# Design review: a minibinder against a bacterial TPP-binding domain protein

The target was a bacterial thiamine pyrophosphate (TPP) enzyme N-terminal TPP-binding domain-containing protein.

Target sequence: MEIARSTEAVGEDAGSPWAPIIFEALKDADVKQVTYVPDAGHTRLIGMCSDAPEMDAMVLTTEEEGIAVAAGAWLGGQRSAMLMQSSGVGNCVNMLSLLASCRMPFLTIVTMRGEYQEFNPWQVPMGQATQQALELMNVIVTRIDRLEDLDSLVRSAAAMAFDGDQAVAVLLSQRLLGAKKWVK

Starting binder sequence: GVRIVEFKSTSNFDLDEYDGKEVVYEDDNYTLYLFRVKENGKEYFYVVLKNYIEGRYYVVKFEIS

Computed backbone of the complex, before any changes:
């Protein structure tokens, strides 16, 4: 049996049913630019966006670049989405204040990592540190734990972002993604 | 529409080389600029985010179709 290449071997996200649902939501929201950081658990979704002729999938070297691209898209009258993992929120937290101050439409899809490997059972409330950091910076957070909720909740998040001129983060819980650890 | 054709981050960006810069947003931490540039006979718009906390510029170049 042939072992899949590392980009395809990020197993659960490569064949994951959640990626097509998010892709169709982004497409239906007329998202034209999708930015991503490699190894963030979005392999299938990135592939779908890259293959879509109506989208530009752009690799970032740092998450701050994704916020600047979103600003450019906004000022140019287009919609963008940023794909990252939870550690990436920490890498750009000080630039998140710009989003609220400008009332910039912003949509990010965040794969949650570290929820099960952090500490003891009380860690579930502390595992919301990513959500708390986002909310401190006035980003509206939508956490999605179940596949059956995904379509409606991601579409609501996109509407809040692009029709409501809000900064919105969609958190894909590790339960939704599967219980695997990933190293960036 | 518009199409983003390039972006970069740098500590060295010479804003003084560009005329007609509109300040879209400014606070103690950030300035967001928008301006037109003609390069090689084509017109582009630049969005430049100056981050005073980091001492860096985030430069986004896009064209109008």

All structures and outcomes here came from predicting complexes and comparing their interfaces, not from measurement.

## Trial 1: Tyr30Arg and Val47Ile

Tyr30Arg with Val47Ile was predicted to be strongly unfavorable for binding. The binder's Tyr30, on strand 3, had hydrogen-bonded to the backbone of target Asn94 and Met95 and lain against Met95 and Leu98. Its Val47, on strand 4, had touched target Gly72 and Leu75. The variant could not be placed reliably, perhaps because arginine suited the nonpolar patch poorly or isoleucine crowded the target helix.

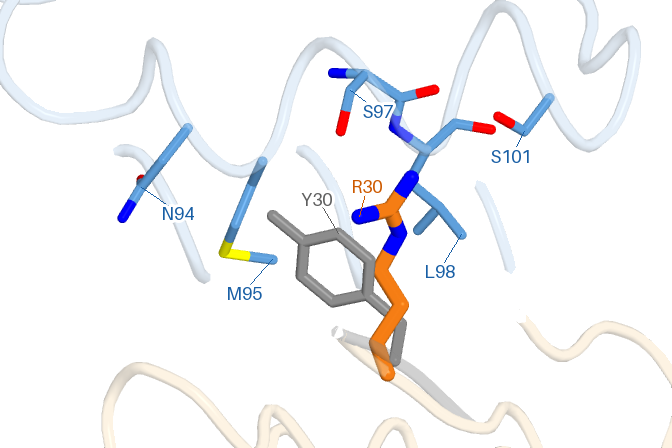
Tyr30Arg overlaid on the earlier pose near target Asn94, Met95 and Leu98, with the old side chain gray, the new one orange and target residues blue. In every panel, a dashed line is a polar contact in that particular model; a bond that most other predictions lack is treated as absent in the text.

## Trial 2: Ser9Thr and Tyr30Glu

With Ser9Thr and Tyr30Glu, predicted binding deteriorated sharply versus the running best, still the starting design. Binder Ser9, on strand 1, had hydrogen-bonded to target Glu65. No dependable pose emerged, but since threonine retains a hydroxyl, trading the Tyr30 ring for a carboxylate seemed the likelier cause.

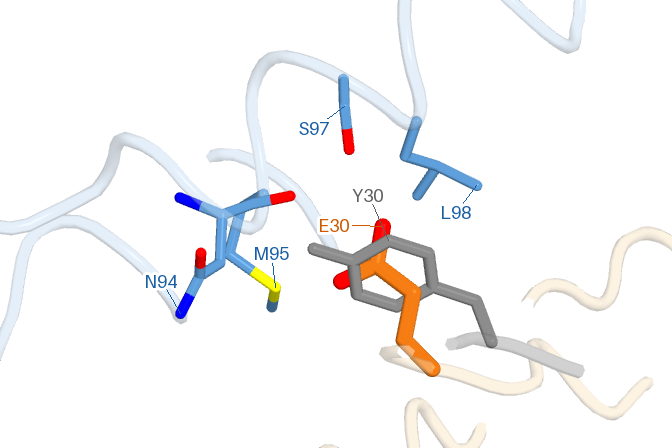
Tyr30Glu beside target Asn94, Met95, Ser97 and Leu98.

## Trial 3: Ser9His and Tyr58Arg

Modelled affinity following Ser9His and Tyr58Arg decreased greatly. Binder Tyr58, on strand 5, had rested against target Glu64, Glu65, Ala68 and Met95. Arginine might have complemented the glutamates, but would probably have covered the nonpolar residues less well. With the new pose uncertain, histidine's part could not be separated.

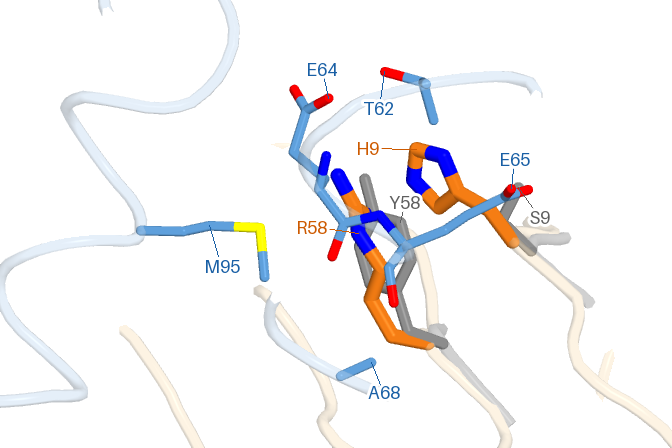
Tyr58Arg and Ser9His overlaid on the earlier pose near target Glu64, Glu65, Ala68 and Met95.

## Trial 4: Val24Tyr and Tyr25Ile

Val24Tyr with Tyr25Ile was unfavorable for predicted binding. On binder strand 2, Val24 had touched target Leu75, while Tyr25 had covered target Leu98, Ser101 and Cys102 and hydrogen-bonded to Ser101. The variant's placement was unresolved, and either added bulk at 24 or the missing ring at 25 could have spoiled the fit.

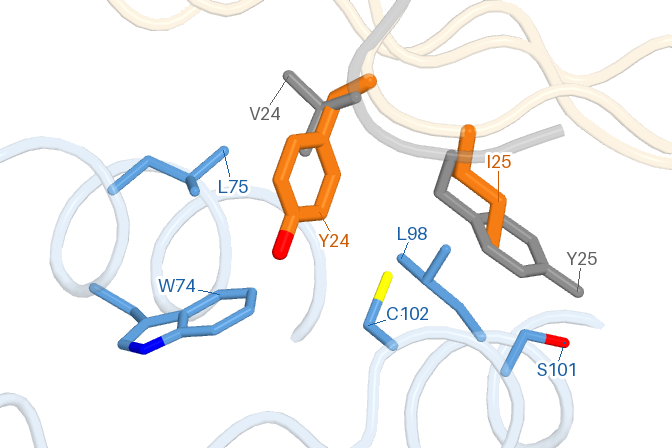
Val24Tyr and Tyr25Ile with target Leu75, Leu98, Ser101 and Cys102.

## Trial 5: Val2Ala and Tyr30Gln

With Val2Ala and Tyr30Gln, computed binding fell far below the running best, and no trustworthy pose remained. Binder Val2, on strand 1, had touched target Gly76 and Gln78, with a backbone hydrogen bond to the latter. Alanine offered less packing surface, and glutamine, though able to hydrogen-bond, presumably could not replace an aromatic face.

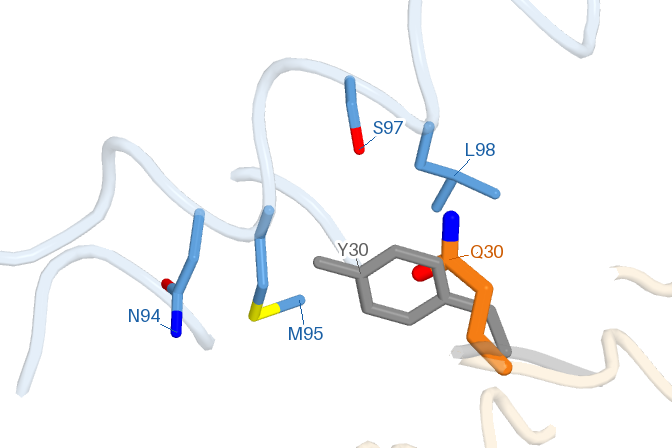
Tyr30Gln overlaid on the earlier pose near target Asn94, Met95 and Leu98.

## Trial 6: Tyr30Arg and Ile53Glu

Expected affinity following Tyr30Arg and Ile53Glu dropped steeply, again without a reliable pose. Binder Ile53 sat in a loop with no consistent target contact, so suspicion fell mainly on Tyr30Arg, although the added negative charge could have contributed.

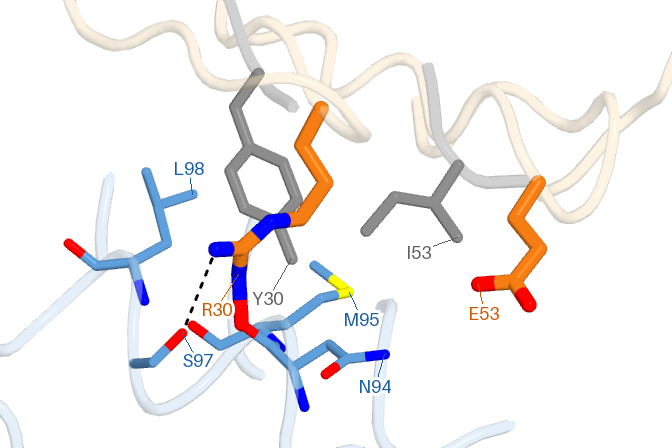
Tyr30Arg and Ile53Glu with target Asn94, Met95, Ser97 and Leu98.

## Trial 7: Ser9Lys and Tyr25Phe

Ser9Lys with Tyr25Phe was predicted to be favorable for binding. Where serine had reached only target Glu65, binder Lys9 formed salt bridges with Glu64 and Glu65 and a hydrogen bond to Thr62, a plausible match for this acidic patch. Binder Phe25 gave up the hydrogen bond to target Ser101 but kept the ring's packing, suggesting that the hydroxyl was dispensable.

Elsewhere, binder Tyr30 gained a hydrogen bond to target Ser97, and the binder's Phe45 and Phe62 gained packing while its Phe7, Leu32 and Val60 lost some. Neither mutation could be credited alone, and both were carried forward.

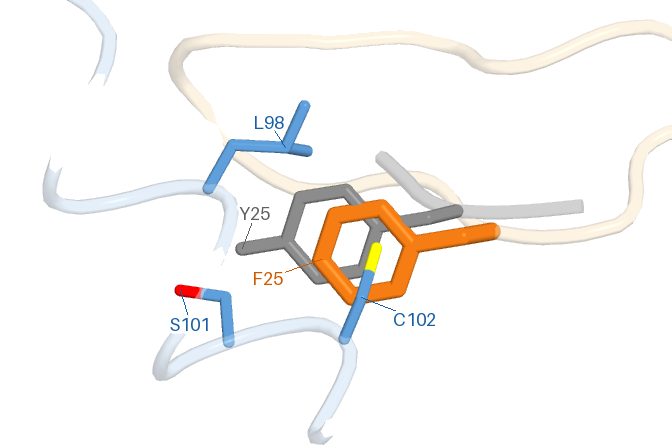
Tyr25Phe beside target Leu98, Ser101 and Cys102.

## Trial 8: Phe7Leu and Glu54Lys

With Phe7Leu and Glu54Lys, modelled binding deteriorated versus the new running best. On binder strand 1, Leu7 still met target Met58 and Glu65 but missed Val69, which phenylalanine had reached. In a binder loop, Lys54 turned a like-charge encounter with target Glu64 into a salt bridge but forfeited a hydrogen bond to Asn94. Binder Lys9 meanwhile lost its links to target Glu64 and Thr62, so the lysines may have competed.

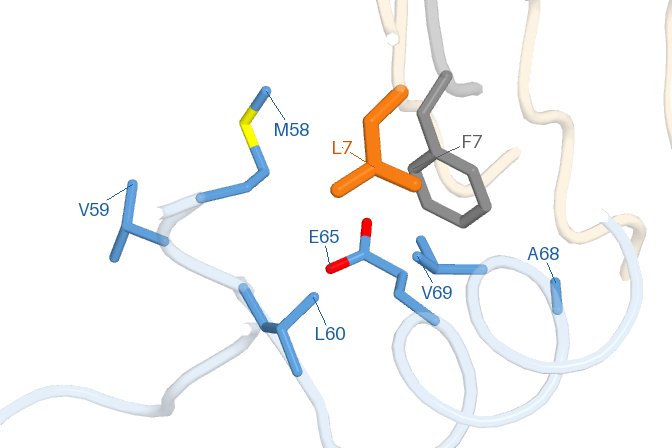
Phe7Leu with target Met58, Glu65 and Val69.

## Trial 9: Tyr30Leu and Glu54Lys

Predicted affinity following Tyr30Leu and Glu54Lys decreased greatly, and the binder had no settled placement. Leucine kept position 30 hydrophobic but lacked a hydroxyl for target Ser97 and the Asn94 backbone. Hydrophobicity alone was perhaps insufficient, though Glu54Lys clouded that reading.

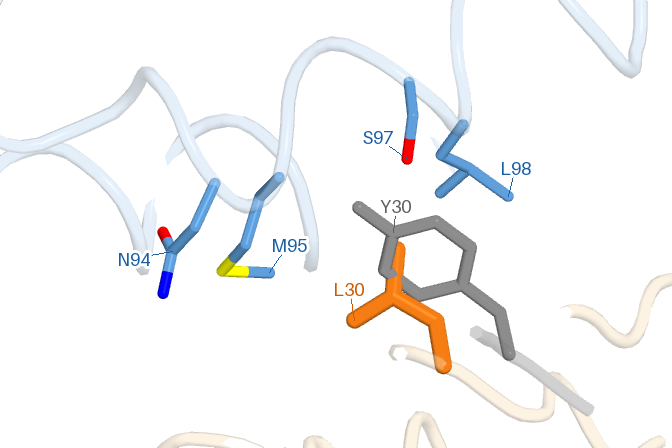
Tyr30Leu beside target Asn94, Met95, Ser97 and Leu98.

## Trial 10: Val2Leu and Ile4Leu

Val2Leu with Ile4Leu was favorable for computed binding. Binder Leu2 kept the backbone hydrogen bond to target Gln78 and regained the starting design's contact with Gly76. Binder Leu4 stayed against target Gln33, recovered Met58 and added a backbone hydrogen bond to Asp56. Elsewhere, binder Val60 picked up target Val69, while binder Phe62 left Ala73. The leucines may together have seated strand 1 more snugly, and both joined the running best.

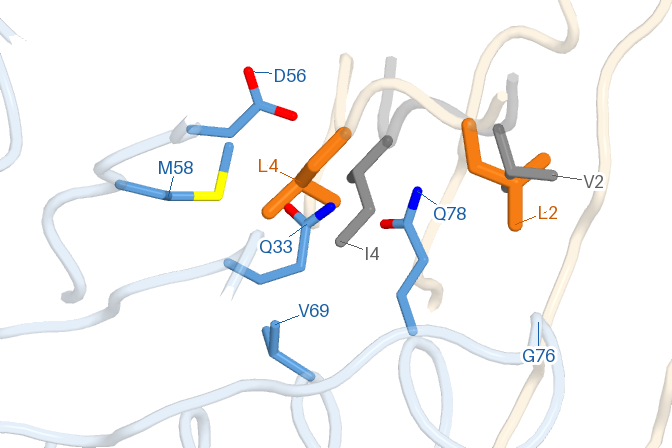
Val2Leu and Ile4Leu with target Gln33, Asp56, Met58, Gly76 and Gln78.

## Trial 11: Tyr30Leu and Arg56Lys

With Tyr30Leu and Arg56Lys, predicted binding deteriorated severely. Binder Leu30 still touched target Leu98, but the hydrogen bonds to Asn94 and Ser97 were gone, and binder Lys9 and Leu49 also shed contacts. On strand 5, binder Arg56 had only grazed target Glu64, and lysine found no steady partner. Losing the tyrosine therefore seemed the larger cost.

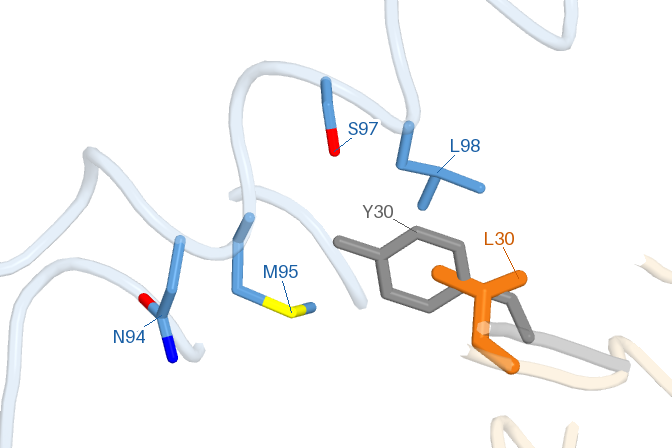
Tyr30Leu with target Asn94, Ser97 and Leu98.

## Trial 12: Leu2Tyr and Phe45Arg

Modelled affinity following Leu2Tyr and Phe45Arg fell sharply. Binder Tyr2 preserved leucine's contacts, though neighboring Leu4 lost its bond to target Asp56. On strand 4, binder Phe45 had covered target Leu75 and Gly76, whereas arginine only hydrogen-bonded to the Leu75 backbone. That polar link probably did not repay the lost nonpolar packing.

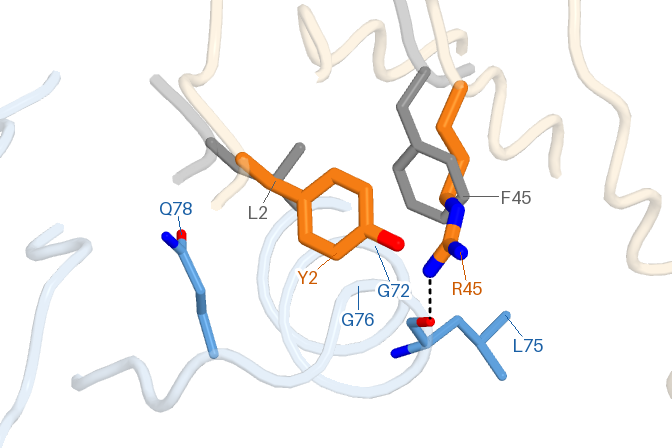
Leu2Tyr and Phe45Arg near target Leu75, Gly76 and Gln78.

## Trial 13: Leu2Phe and Val60Ile

Leu2Phe with Val60Ile was predicted to be unfavorable for binding. Binder Phe2 added no contacts, and the bond from binder Leu4 to target Asp56 vanished again, hinting that a ring at position 2 disturbed strand 1. On strand 5, binder Ile60 kept target Ala68 but lost Val69. A new contact from binder Leu49 to target Ala68 apparently did not compensate.

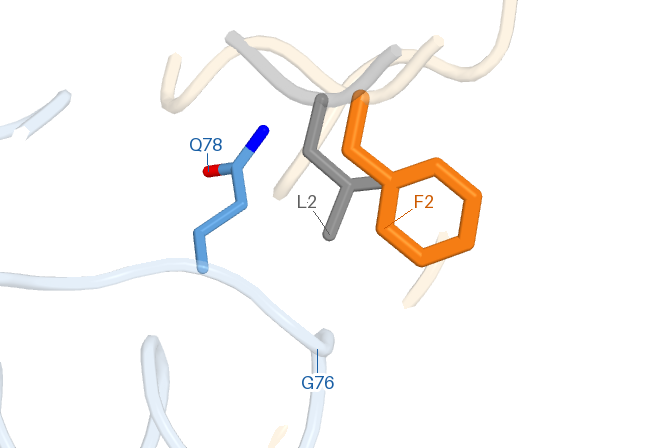
Leu2Phe beside target Gly76 and Gln78.

## Trial 14: Glu6Ile and Phe7His

With Glu6Ile and Phe7His, computed binding fell far behind the running best. Binder position 6 lost only a marginal contact with target Met58. Binder His7 lay against target Met58, Leu60 and Val69 and hydrogen-bonded to Glu65 and the Val59 backbone. However, binder Leu2 switched its backbone bond from target Gln78 to Gln33, and binder Lys9 lost Thr62. The contacts did not readily explain so large a drop, though burying a polar ring may have been costly.

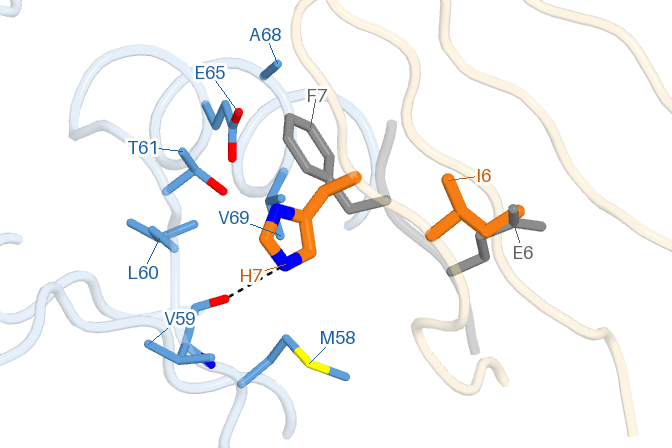
Glu6Ile and Phe7His with target Met58, Val59, Glu65 and Val69.

## Trial 15: Lys9Arg and Tyr30Asn

Expected affinity following Lys9Arg and Tyr30Asn decreased greatly, leaving the pose in doubt. Arginine preserved the charge at binder position 9, so the likelier problem was an asparagine too short to span target Asn94, Ser97 and Leu98.

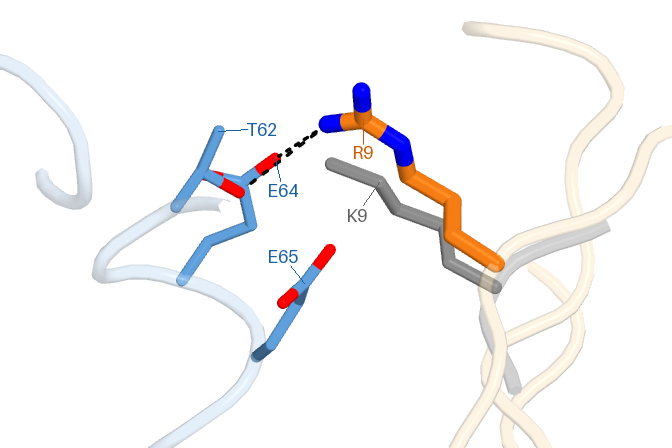
Lys9Arg near target Thr62, Glu64 and Glu65.

## Trial 16: Phe25Met and Val47Leu

Phe25Met with Val47Leu was highly unfavorable for modelled binding, and no credible pose resulted. Flexible methionine may have covered target Leu98, Ser101 and Cys102 less well than a flat ring, or leucine may have been too large against target Gly72 and Leu75.

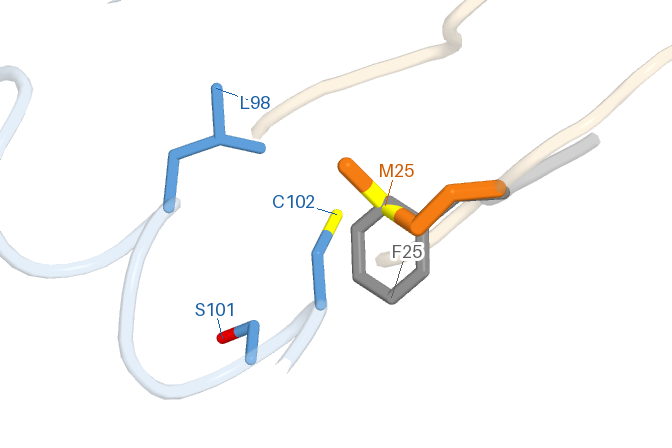
Phe25Met overlaid on the earlier pose beside target Leu98, Ser101 and Cys102.

## Trial 17: Leu32Val and Phe45Ile

With Leu32Val and Phe45Ile, predicted binding deteriorated steeply. Binder Leu32, on strand 3, had touched target Ala71 and shared Leu75 with binder Phe45. The smaller, beta-branched replacements possibly fell short of that helix, but the pose was too uncertain to tell.

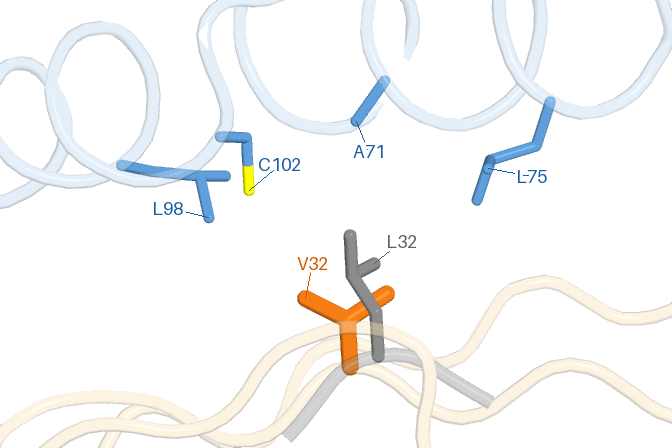
Leu32Val with target Ala71, Leu75, Leu98 and Cys102.

## Trial 18: Lys9Asn and Asn51Asp

Computed affinity following Lys9Asn and Asn51Asp increased over the running best. Binder Asn9 lay against target Glu65 and hydrogen-bonded to it, giving up lysine's salt bridges and its bond to Thr62. Binder position 51, on strand 4, only brushed target Met95 before and after.

Elsewhere, binder Tyr30 exchanged its bond to target Ser97 for one to the Met95 backbone. The binder's Leu49 gained target Ala68, its Val60 moved from Val69 to Gly72, and its Leu4 lost Asp56. These mixed changes did not clearly explain the gain or assign it to either mutation. Both were kept.

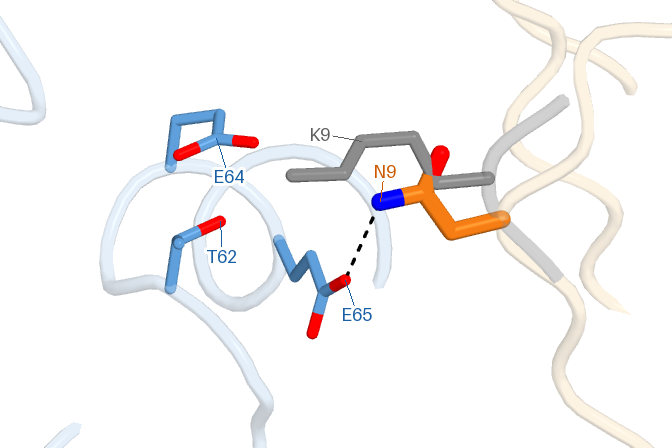
Lys9Asn near target Thr62, Glu64 and Glu65.

## The final design and what the target favored

The overall best design carried Val2Leu, Ile4Leu, Ser9Asn, Tyr25Phe and Asn51Asp. Its interface was modelled confidently, and its predicted binding was far better than at the start.

Final binder sequence: GLRLVEFKNTSNFDLDEYDGKEVVFEDDNYTLYLFRVKENGKEYFYVVLKDYIEGRYYVVKFEIS

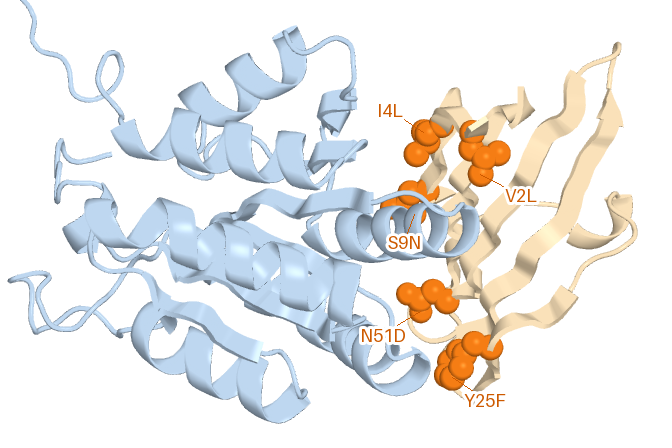
The final complex, with the target pale blue, the binder pale orange and side chains that differ from the start as orange spheres.

The predictions favored a largely nonpolar binder sheet laid across the target's helices, though paired mutations left each position's preference an inference. The strongest case was for binder Tyr30, with its ring on target Met95 and Leu98 and its hydrogen bonds to the target backbone. Every variant lacking it fared far worse. Aromatic residues also appeared preferred at binder positions 7, 25, 45 and 58, facing target Val69, Leu98, Leu75 and Ala68, respectively.

Around these rings, the predictions favored leucine at binder positions 2, 4 and 32 and compact valine at 24, 47 and 60. Position 9 suited a polar partner for target Glu65, with no need for a salt bridge. The predictions argued against rings at position 2, extra bulk at the valines, and trading the interface aromatics for charged, polar or smaller side chains, even where the replacement made new hydrogen bonds.